Designing a minibinder against Mini-ribonuclease 3

The binder covers a surface of Mini-ribonuclease 3 from Bacillota where several helices, bearing both hydrophobic and charged side chains, lie beside a long and largely polar loop. It is a 74-residue minibinder, and all three of its helices reach this surface.

Target sequence: MRFTDKEAHPNELSPLNLAFIGDCIYEMLVRETLVLDANRPVNDLHKESVKFVSAKAQTLAYDKIKDVLTEQETAVYKRGRNAKVGHNPKSASQGEYHIATGVEALFGYLYLTEQDDRIKELFGIITE

Starting binder sequence: SFDYIKRAQYLIYKSYFYAFIDDYDVPFDYSIDLLSDEFFDFLQDLAERYKDDEEAFDTVILLMRRRDYLKAVF

The predicted pose of the binder on its target:
């Protein structure tokens, strides 16, 4: 399902634009999961959300789903993982930083192509 | 159009950062543009400062990634 009516051409979007959308979709799934588990003060939601949306957590997420991705999904993930960023963090794992971008590009792609059931399936695997 | 999504994502980005500096009592000049190279350098210094505090470090790295995404769309 899409929230807007404008036709999407996700293969024409840059990997960072895909990751921009995917970051939002992934956090929505995380926040929904956390809120439906218990009422929380907003500062606790920020802290709990980071445990799932951090580069470390999304690297673990990729390890859980990598073997069930289709050829197309793997290609989209790799476009995001291989995207050039202006500055890399000097204090963090470069691999984890880029893997997280790949995961978010994948979820952005799945949203823009209206693959709602696939998003649910992959997120279900990640959260088991 | 992504215009309302861009604005909402920027406000979420700002919210995470302001919650962080409030929790950690970090002095900050609120006139600094949060998408600037100056702000990225500030985030780099925070990541180094809090590298042994997993919650703080992960929040700062998340802010760096989100800044990269926002700069790509603005």
């Amino acid at each position: 399902m899409r929230f807007t009516d404008k036709e999407a051409h996700p293969n024409e979007l840059s990997p960072l634009n895909l990751a921009f959308i995917g970051d939002c979709i992934y956090e929505m799934l995380v926040r929904e999961t956390l809120v439906l588990d218990a009422n929380r003060p907003v500062n606790d939601l920020h802290k709990e959300s980071v445990k799932f949306v951090s580069a470390k957590a999304q690297t673990l997420a990729y390890d859980k789903i990598k073997d069930v991705l289709t050829e197309q999904e793997t290609a989209v993930y790799k476009r995001g993982r291989n995207a050039k960023v202006g500055h890399n963090p000097k204090s963090a794992s470069q691999g984890e930083y880029h893997i997280a971008t790949g995961v978010e590009a994948l979820f952005g792609y799945l949203y823009l192509t209206e693959q709602d059931d696939r998003i649910k399936e992959l997120f279900g695997i990640i959260t088991e | 159009s992504f215009d309302y999504i861009k604005r909402a994502q920027y406000l979420i980005y700002k919210s995470y950062f302001y919650a962080f500096i409030d929790d950690y009592d970090v002095p900050f000049d609120y006139s600094i543009d949060l998408l600037s190279d100056e702000f990225f350098d500030f985030l780099q210094d925070l990541a180094e400062r809090y590298k042994d505090d997993e919650e703080a470090f992960d929040t700062v790295i998340l802010l760096m990634r989100r800044r990269d995404y926002l700069k790509a769309v603005f």

All structures and binding outcomes here come from computed models of the complex, not from measurement. Each trial alters the template, meaning the best design so far, and is compared with it.

Trial 1. What happens when the starting binder receives Q44E in helix 2 and D68N in helix 3?

Prediction: The pair is predicted to stabilize the complex, and both substitutions enter the template. Binder Gln44 hydrogen-bonds to the backbone of target Asn88 and Lys90 and rests on Pro89. Glu44 trades Asn88 for bonds to the backbone and side chain of Ser91. Binder Asn68 keeps the aspartate's bond to target Tyr97, leaves Val85 and adds a bond to the His87 backbone. A better grip on the loop may explain the gain, though neither substitution can be credited alone.

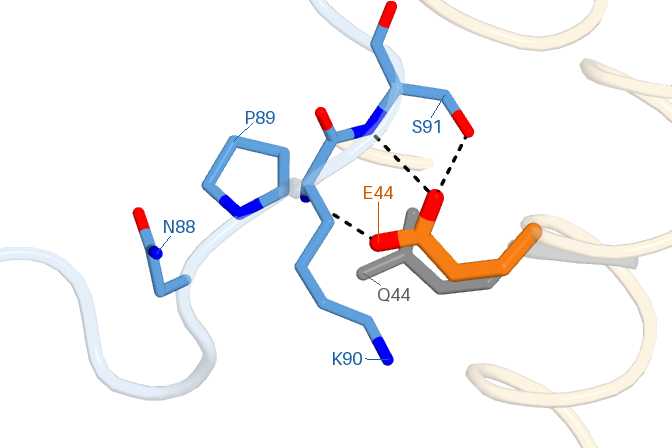
Q44E beside target Asn88, Pro89, Lys90 and Ser91, with the old side chain gray, the new one orange and target residues blue. These views use one predicted model apiece and draw its polar contacts as dashes; only those that persist from model to model count as bonds in the text.

Trial 2. How does F57Y, in helix 3, affect the complex?

Prediction: It comes out about level, so the template stands. Binder Phe57 only grazes target Ser91, whereas tyrosine hydrogen-bonds to that residue's backbone. Binder Ile61 loses its own contact with Ser91, which may offset the new bond.

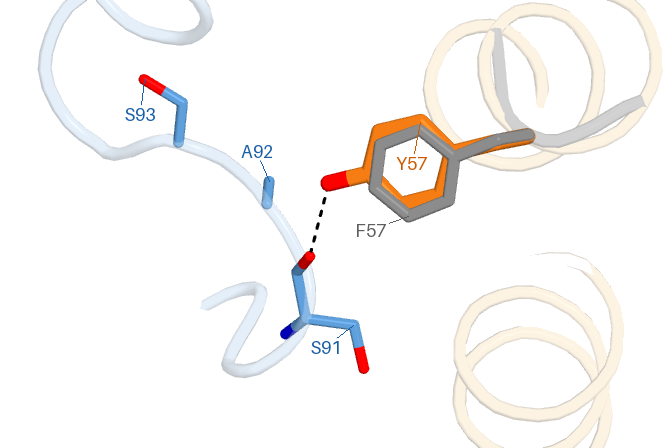
F57Y near target Ser91, Ala92 and Ser93.

Trial 3. What follows from combining Q9A in helix 1 with Y69F in helix 3?

Prediction: Modelled stability hardly changes, and the pair is set aside. Binder Ala9 touches target Phe20, as glutamine does. Lacking a hydroxyl, binder Phe69 cannot hydrogen-bond to target Glu104, and it also leaves Leu16, but it lies against Ala19, Phe20, Asp23 and Glu104. This suggests that the ring matters more than its hydroxyl.

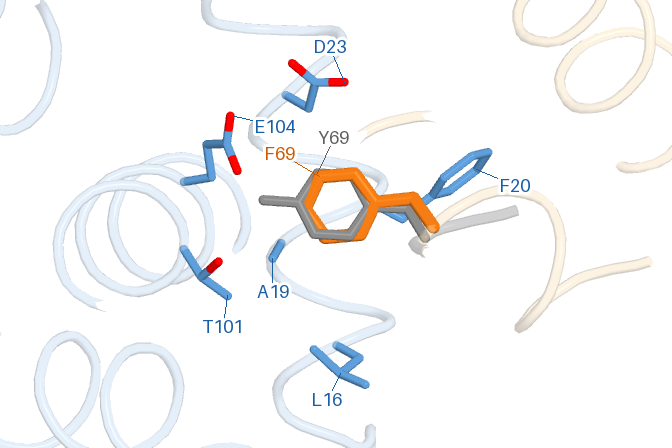
Y69F among target Leu16, Ala19, Phe20, Asp23 and Glu104.

Trial 4. What does R65F do in helix 3?

Prediction: It is predicted to destabilize the complex severely, and Arg65 stays. This binder arginine forms a salt bridge with target Glu104, hydrogen-bonds to Gln58 and the Val53 backbone, and lies along Ala55, Tyr97 and Ala100. Phenylalanine cannot supply those polar links, a likely cause of the loss. The variant cannot be placed reliably on the target, so its contacts are unknown.

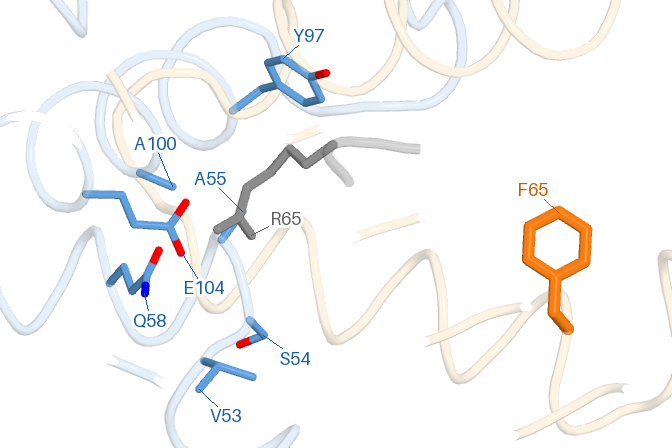
R65F laid onto the earlier design's pose, near target Val53, Gln58, Tyr97 and Glu104.

Trial 5. How does the binder fare with F2K in helix 1 and Y69I in helix 3?

Prediction: It comes out behind, and the template is unchanged. Binder Phe2 contacts target Phe20 and Ile21, while lysine finds no lasting partner. Binder Ile69 retains only target Phe20, giving up the tyrosine's contacts with Leu16, Ala19, Asp23 and Glu104. Both substitutions take an aromatic ring off the same patch, so either could be responsible.

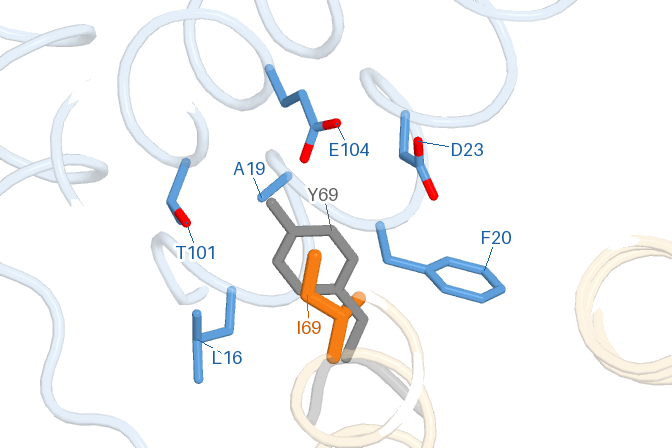
Y69I with target Leu16, Ala19, Phe20, Asp23 and Glu104.

Trial 6. What is the effect of R67F in helix 3?

Prediction: The variant comes out ahead and becomes the template. Both side chains lie against target His87, but a neutral aromatic ring plausibly suits the histidine better than a flexible, positive arginine. Other contacts appear too: binder Met64 meets target Pro89, binder Asn68 meets target Val85, and binder Ser15 hydrogen-bonds to target His46.

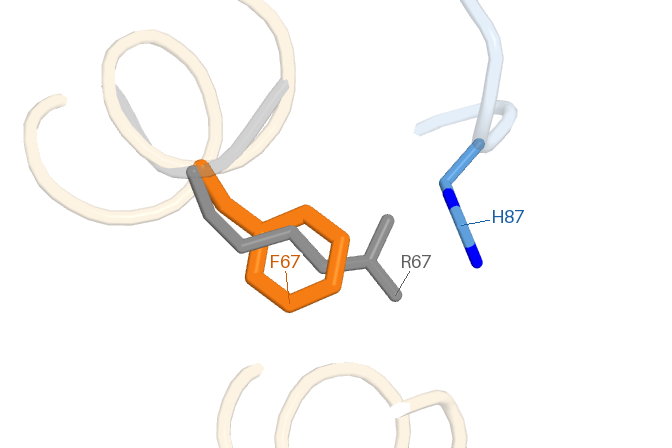
R67F next to target His87.

Trial 7. Where does D58L, in helix 3, leave the design?

Prediction: Leucine is predicted to destabilize the complex and is not kept. Binder Asp58 touches target Ser54 and forms a salt bridge with Lys56, while leucine keeps only Ser54. Contacts also shift along binder helix 1. One reading is that a hydrophobic side chain is poorly suited to these polar surroundings.

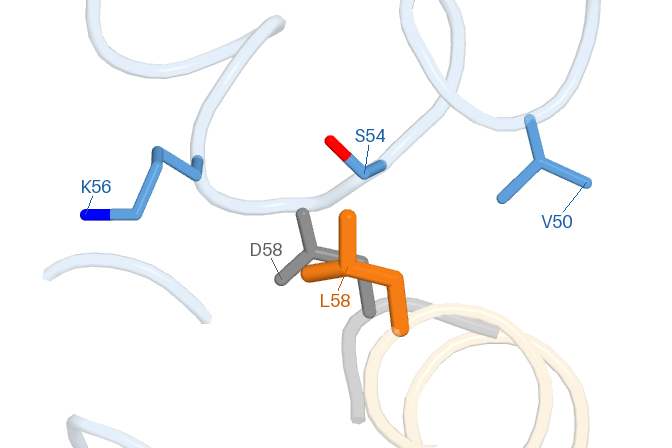
D58L beside target Val50, Ser54 and Lys56.

Trial 8. What comes of Q9V in helix 1?

Prediction: The result is roughly a tie, and the template stays. Like binder Gln9, valine contacts target Phe20 and Cys24, but it cannot hydrogen-bond to Asp23. That bond therefore seems to contribute little.

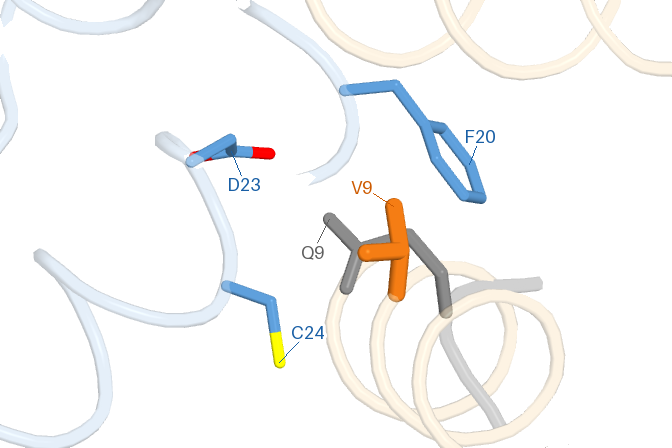
Q9V near target Phe20, Asp23 and Cys24.

Trial 9. How does the complex respond to E44R in helix 2 with I61W in helix 3?

Prediction: This variant falls far behind and is dropped. Binder Arg44 hydrogen-bonds to target His87 and the Asn88 backbone, but it gives up the glutamate's bonds to Lys90 and Ser91 and puts a positive charge near Lys90. Binder Trp61 exchanges the isoleucine's contact with target Ala92 for Pro89 and a bond to Ser93. Charge repulsion and added bulk are both plausible causes.

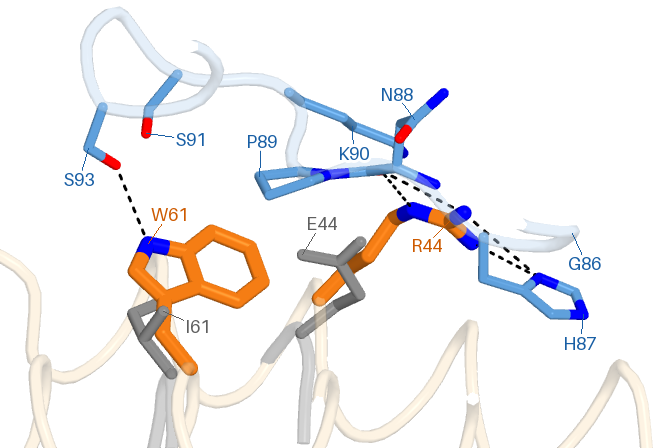
E44R and I61W with target His87, Asn88, Pro89, Lys90, Ser91 and Ser93.

Trial 10. What if helix 3 carries both F57Y and D58N?

Prediction: Computed stability is about the same, leaving the template in place. Binder Tyr57 again bonds to the backbone of target Ser91. Binder Asn58 stays on target Ser54 without the salt bridge to Lys56. Since leucine also loses that bridge, polarity may matter more than charge here, although the tyrosine could be masking a cost.

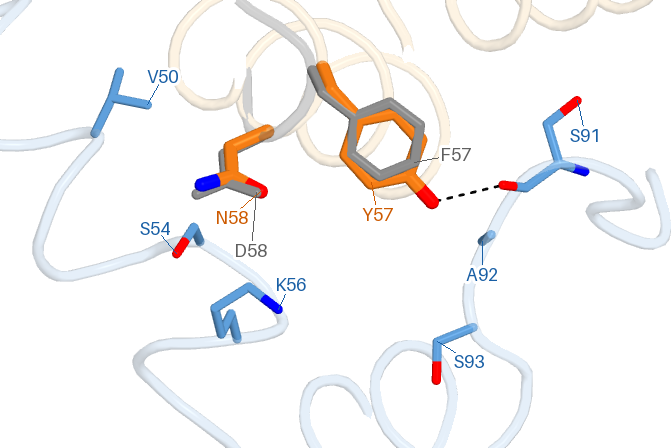
D58N and F57Y near target Ser54, Lys56, Ser91 and Ala92.

Trial 11. What results from pairing Q9A with F57Y?

Prediction: Together they are predicted to stabilize the complex, and both are carried forward. Binder Ala9 keeps target Phe20 while shedding the glutamine's contacts with Asp23 and Cys24. Binder Tyr57 turns a glancing contact with target Ser91 into a bond to its backbone, and the backbone of binder Glu44 gains a bond to the same serine. Neither substitution brings a gain in its earlier trials, so the benefit may depend on the combination or the template. The contacts do not fully explain it.

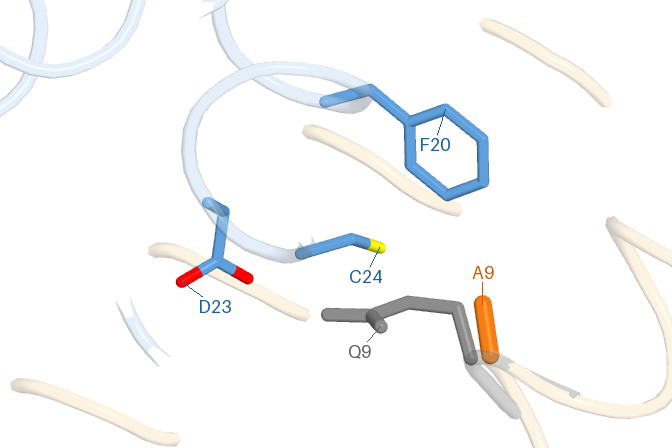
Q9A beside target Phe20, Asp23 and Cys24.

Trial 12. How do A9K in helix 1 and F40R in helix 2 perform together?

Prediction: A large destabilization is predicted, and neither is retained. Binder Lys9 adds a salt bridge to target Asp23, a bond to the Phe20 backbone and contact with Cys24. However, binder Phe40 spans target His87, Asn88 and Pro89, and arginine holds only His87. Binder Asp37, Glu44 and Arg65 also lose hydrogen bonds. A looser hold on the loop may outweigh the new contacts, though the lysine could carry its own cost.

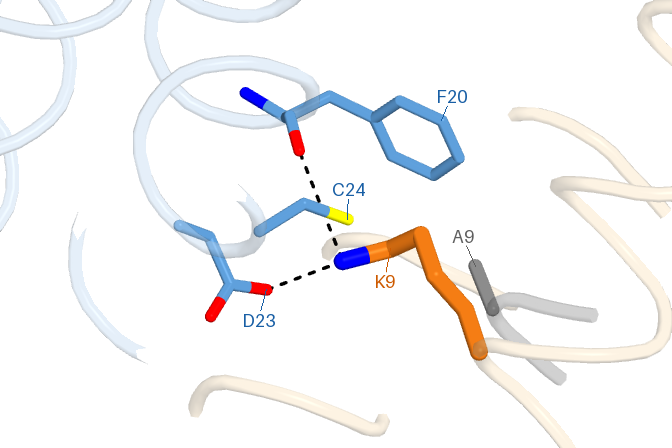
A9K with target Phe20, Asp23 and Cys24.

Trial 13. What does F40H do on its own?

Prediction: Histidine comes out behind, so binder Phe40 remains. The smaller, more polar ring still meets target His87 but no longer covers Asn88 or Pro89. With only one substitution involved, this points to the value of broad hydrophobic packing on the loop.

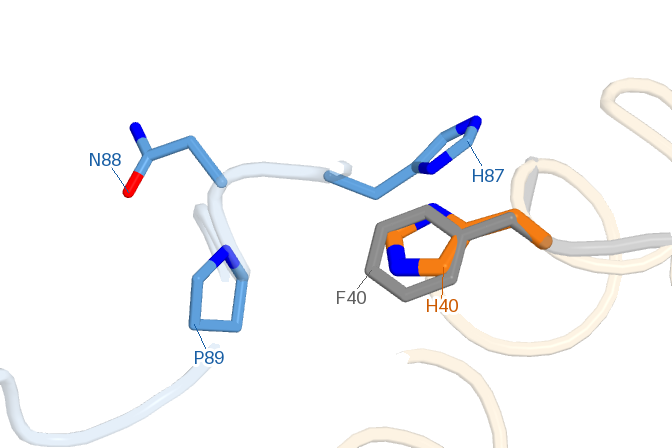
F40H beside target His87, Asn88 and Pro89.

Trial 14. How does R65W, in helix 3, compare with the template?

Prediction: It trails by a wide margin and is discarded. No dependable arrangement of the complex emerges, so new contacts cannot be described. Tryptophan, like phenylalanine, cannot replace the arginine's salt bridge to target Glu104, and it is unlikely to bond to both Gln58 and Val53. Aromatic bulk appears to be no substitute for that network.

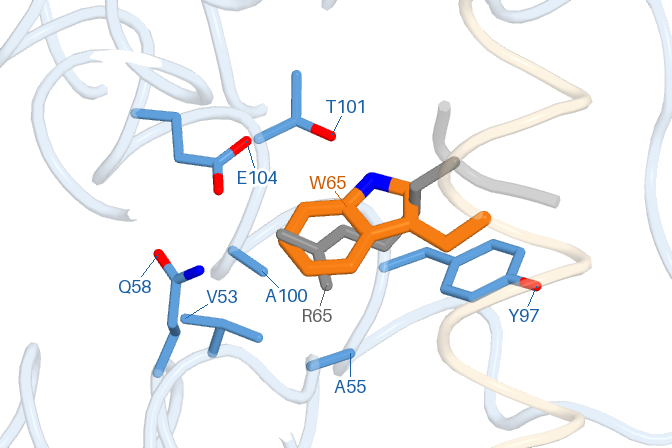
R65W among target Val53, Gln58, Tyr97 and Glu104.

Trial 15. What happens with R7L in helix 1 and D58N in helix 3?

Prediction: The design comes out about even and is not adopted. Binder position 7 has no persistent target contact with either side chain. In this template binder Asp58 only rests on target Ser54, as does asparagine. A salt bridge between binder Glu54 and target Lys56 disappears at no evident cost.

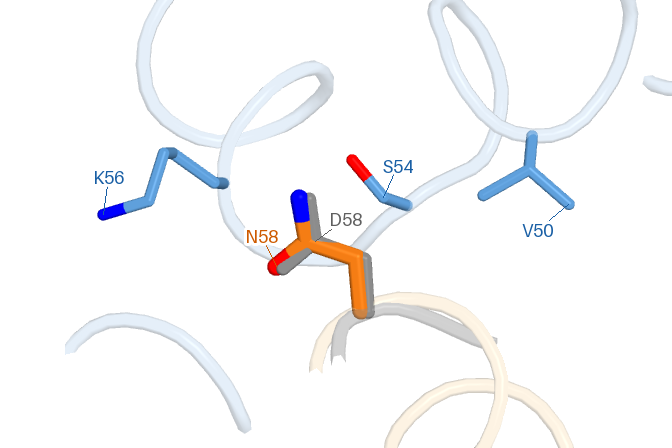
D58N near target Val50, Ser54 and Lys56.

Trial 16. What is the effect of F2D and F74L, at opposite ends of the binder?

Prediction: Modelled stability is essentially unchanged, and the template holds. Neither position engages the target steadily in this template or in the variant, which probably explains the tolerance. A new contact between binder Val73 and target Asn17 brings no clear benefit.

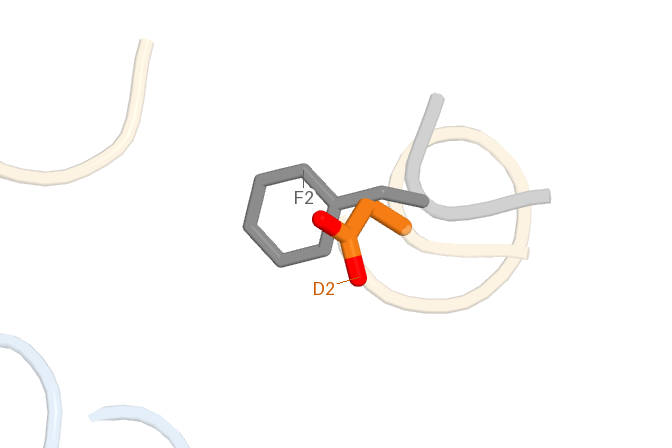
F2D, with no target residue close enough to be drawn.

Trial 17. How does D58N fare alongside F74L?

Prediction: The pair finishes level with the template and is left out. Binder Asn58 preserves the contact with target Ser54, and the binder's last residue still has no regular partner. Binder Asn68 gains a bond to the target Gly86 backbone and binder Val73 meets target Asn17, while binder Glu54 loses target Lys56. These shifts seem to be minor or to cancel.

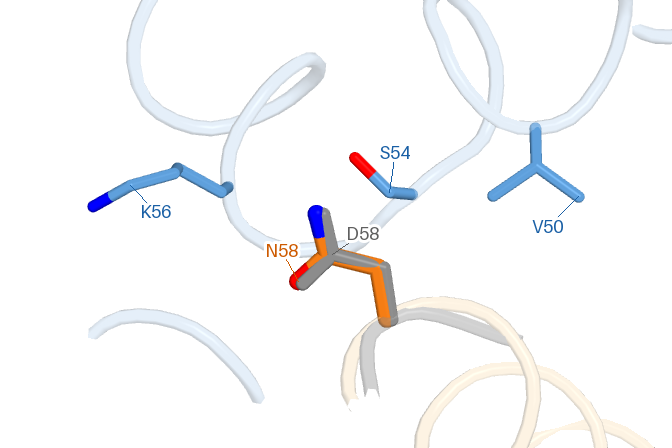
D58N with target Val50, Ser54 and Lys56.

Trial 18. What follows from E44N in helix 2?

Prediction: The substitution is predicted to destabilize the complex, so binder Glu44 stays. Asparagine still touches target Lys90 and bonds to its backbone, but it loses Pro89 and all the glutamate's bonds to Ser91. It is probably too short to span this stretch of loop, and it offers no negative charge near the lysine.

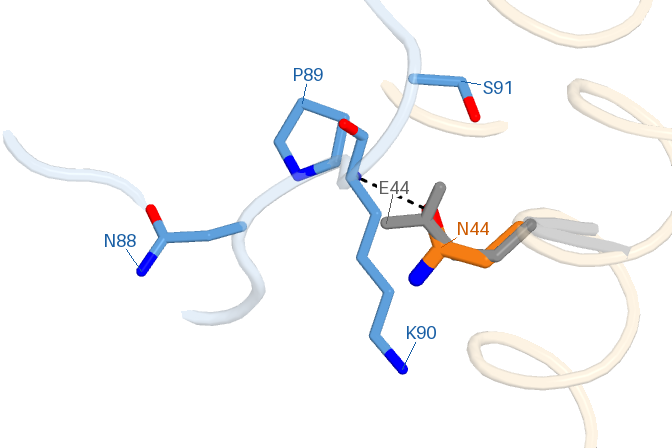
E44N beside target Asn88, Pro89, Lys90 and Ser91.

Trial 19. What comes of D37Q in helix 2 with I61L in helix 3?

Prediction: The variant comes out far behind and is not kept. Binder Gln37 hydrogen-bonds to target His87 as aspartate does, and binder Leu61 touches target Ala92 as isoleucine does. Binder Arg65 loses contact with target Ala55, but the contacts do not account for so large a drop, and neither substitution can be singled out.

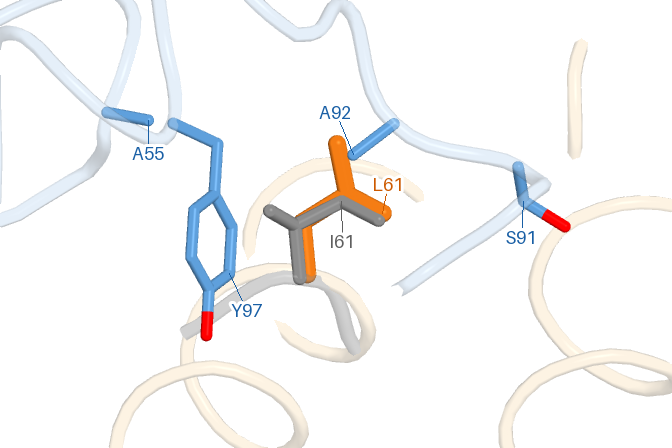
I61L near target Ala55, Ser91, Ala92 and Tyr97.

The best design overall is the template from trial 11. It carries Q9A, Q44E, F57Y, R67F and D68N, comes out far ahead of the starting binder in the prediction, and has a confidently modelled interface.

Final binder sequence: SFDYIKRAAYLIYKSYFYAFIDDYDVPFDYSIDLLSDEFFDFLEDLAERYKDDEEAYDTVILLMRRFNYLKAVF

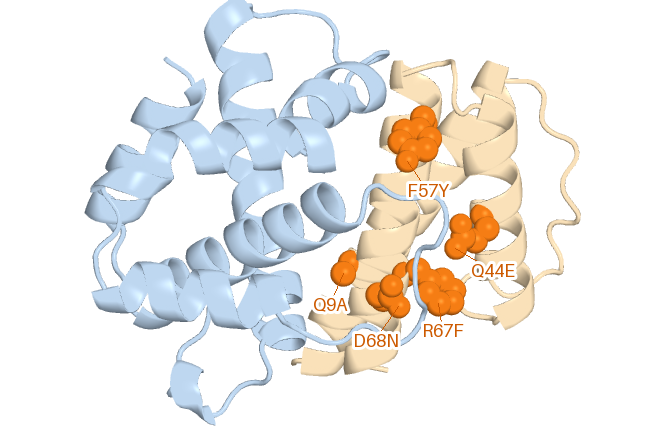
The whole final complex, with the target pale blue, the binder pale orange and the side chains that differ from the start as orange spheres.

On the target's helices, the predictions favor an arginine at binder position 65, linking target Glu104, Gln58 and the Val53 backbone. They also appear to favor an aromatic ring at binder position 69, over target Ala19, Phe20 and Asp23. Nearby, binder position 9 accepts a small side chain such as alanine or valine against target Phe20.

Along the target loop from His87 to Ser91, they favor phenylalanines at binder positions 40 and 67 for packing, and a glutamate at 44 that reaches target Lys90 and Ser91. Binder Asn68 and Tyr57 add hydrogen bonds to the loop's backbone, though each shows a gain only as part of a pair. Binder position 58 suits a polar residue, either aspartate or asparagine, while positions 2, 7 and 74 tolerate the substitutions tried on the final template.

The predictions disfavor an aromatic residue at binder position 65, leucine at 58, histidine at 40 and asparagine at 44. They also disfavor the pairs F2K with Y69I, E44R with I61W, and A9K with F40R. Binder Asp37 and Ile61 are best left in place, since changing both, even conservatively, is predicted to destabilize the complex greatly.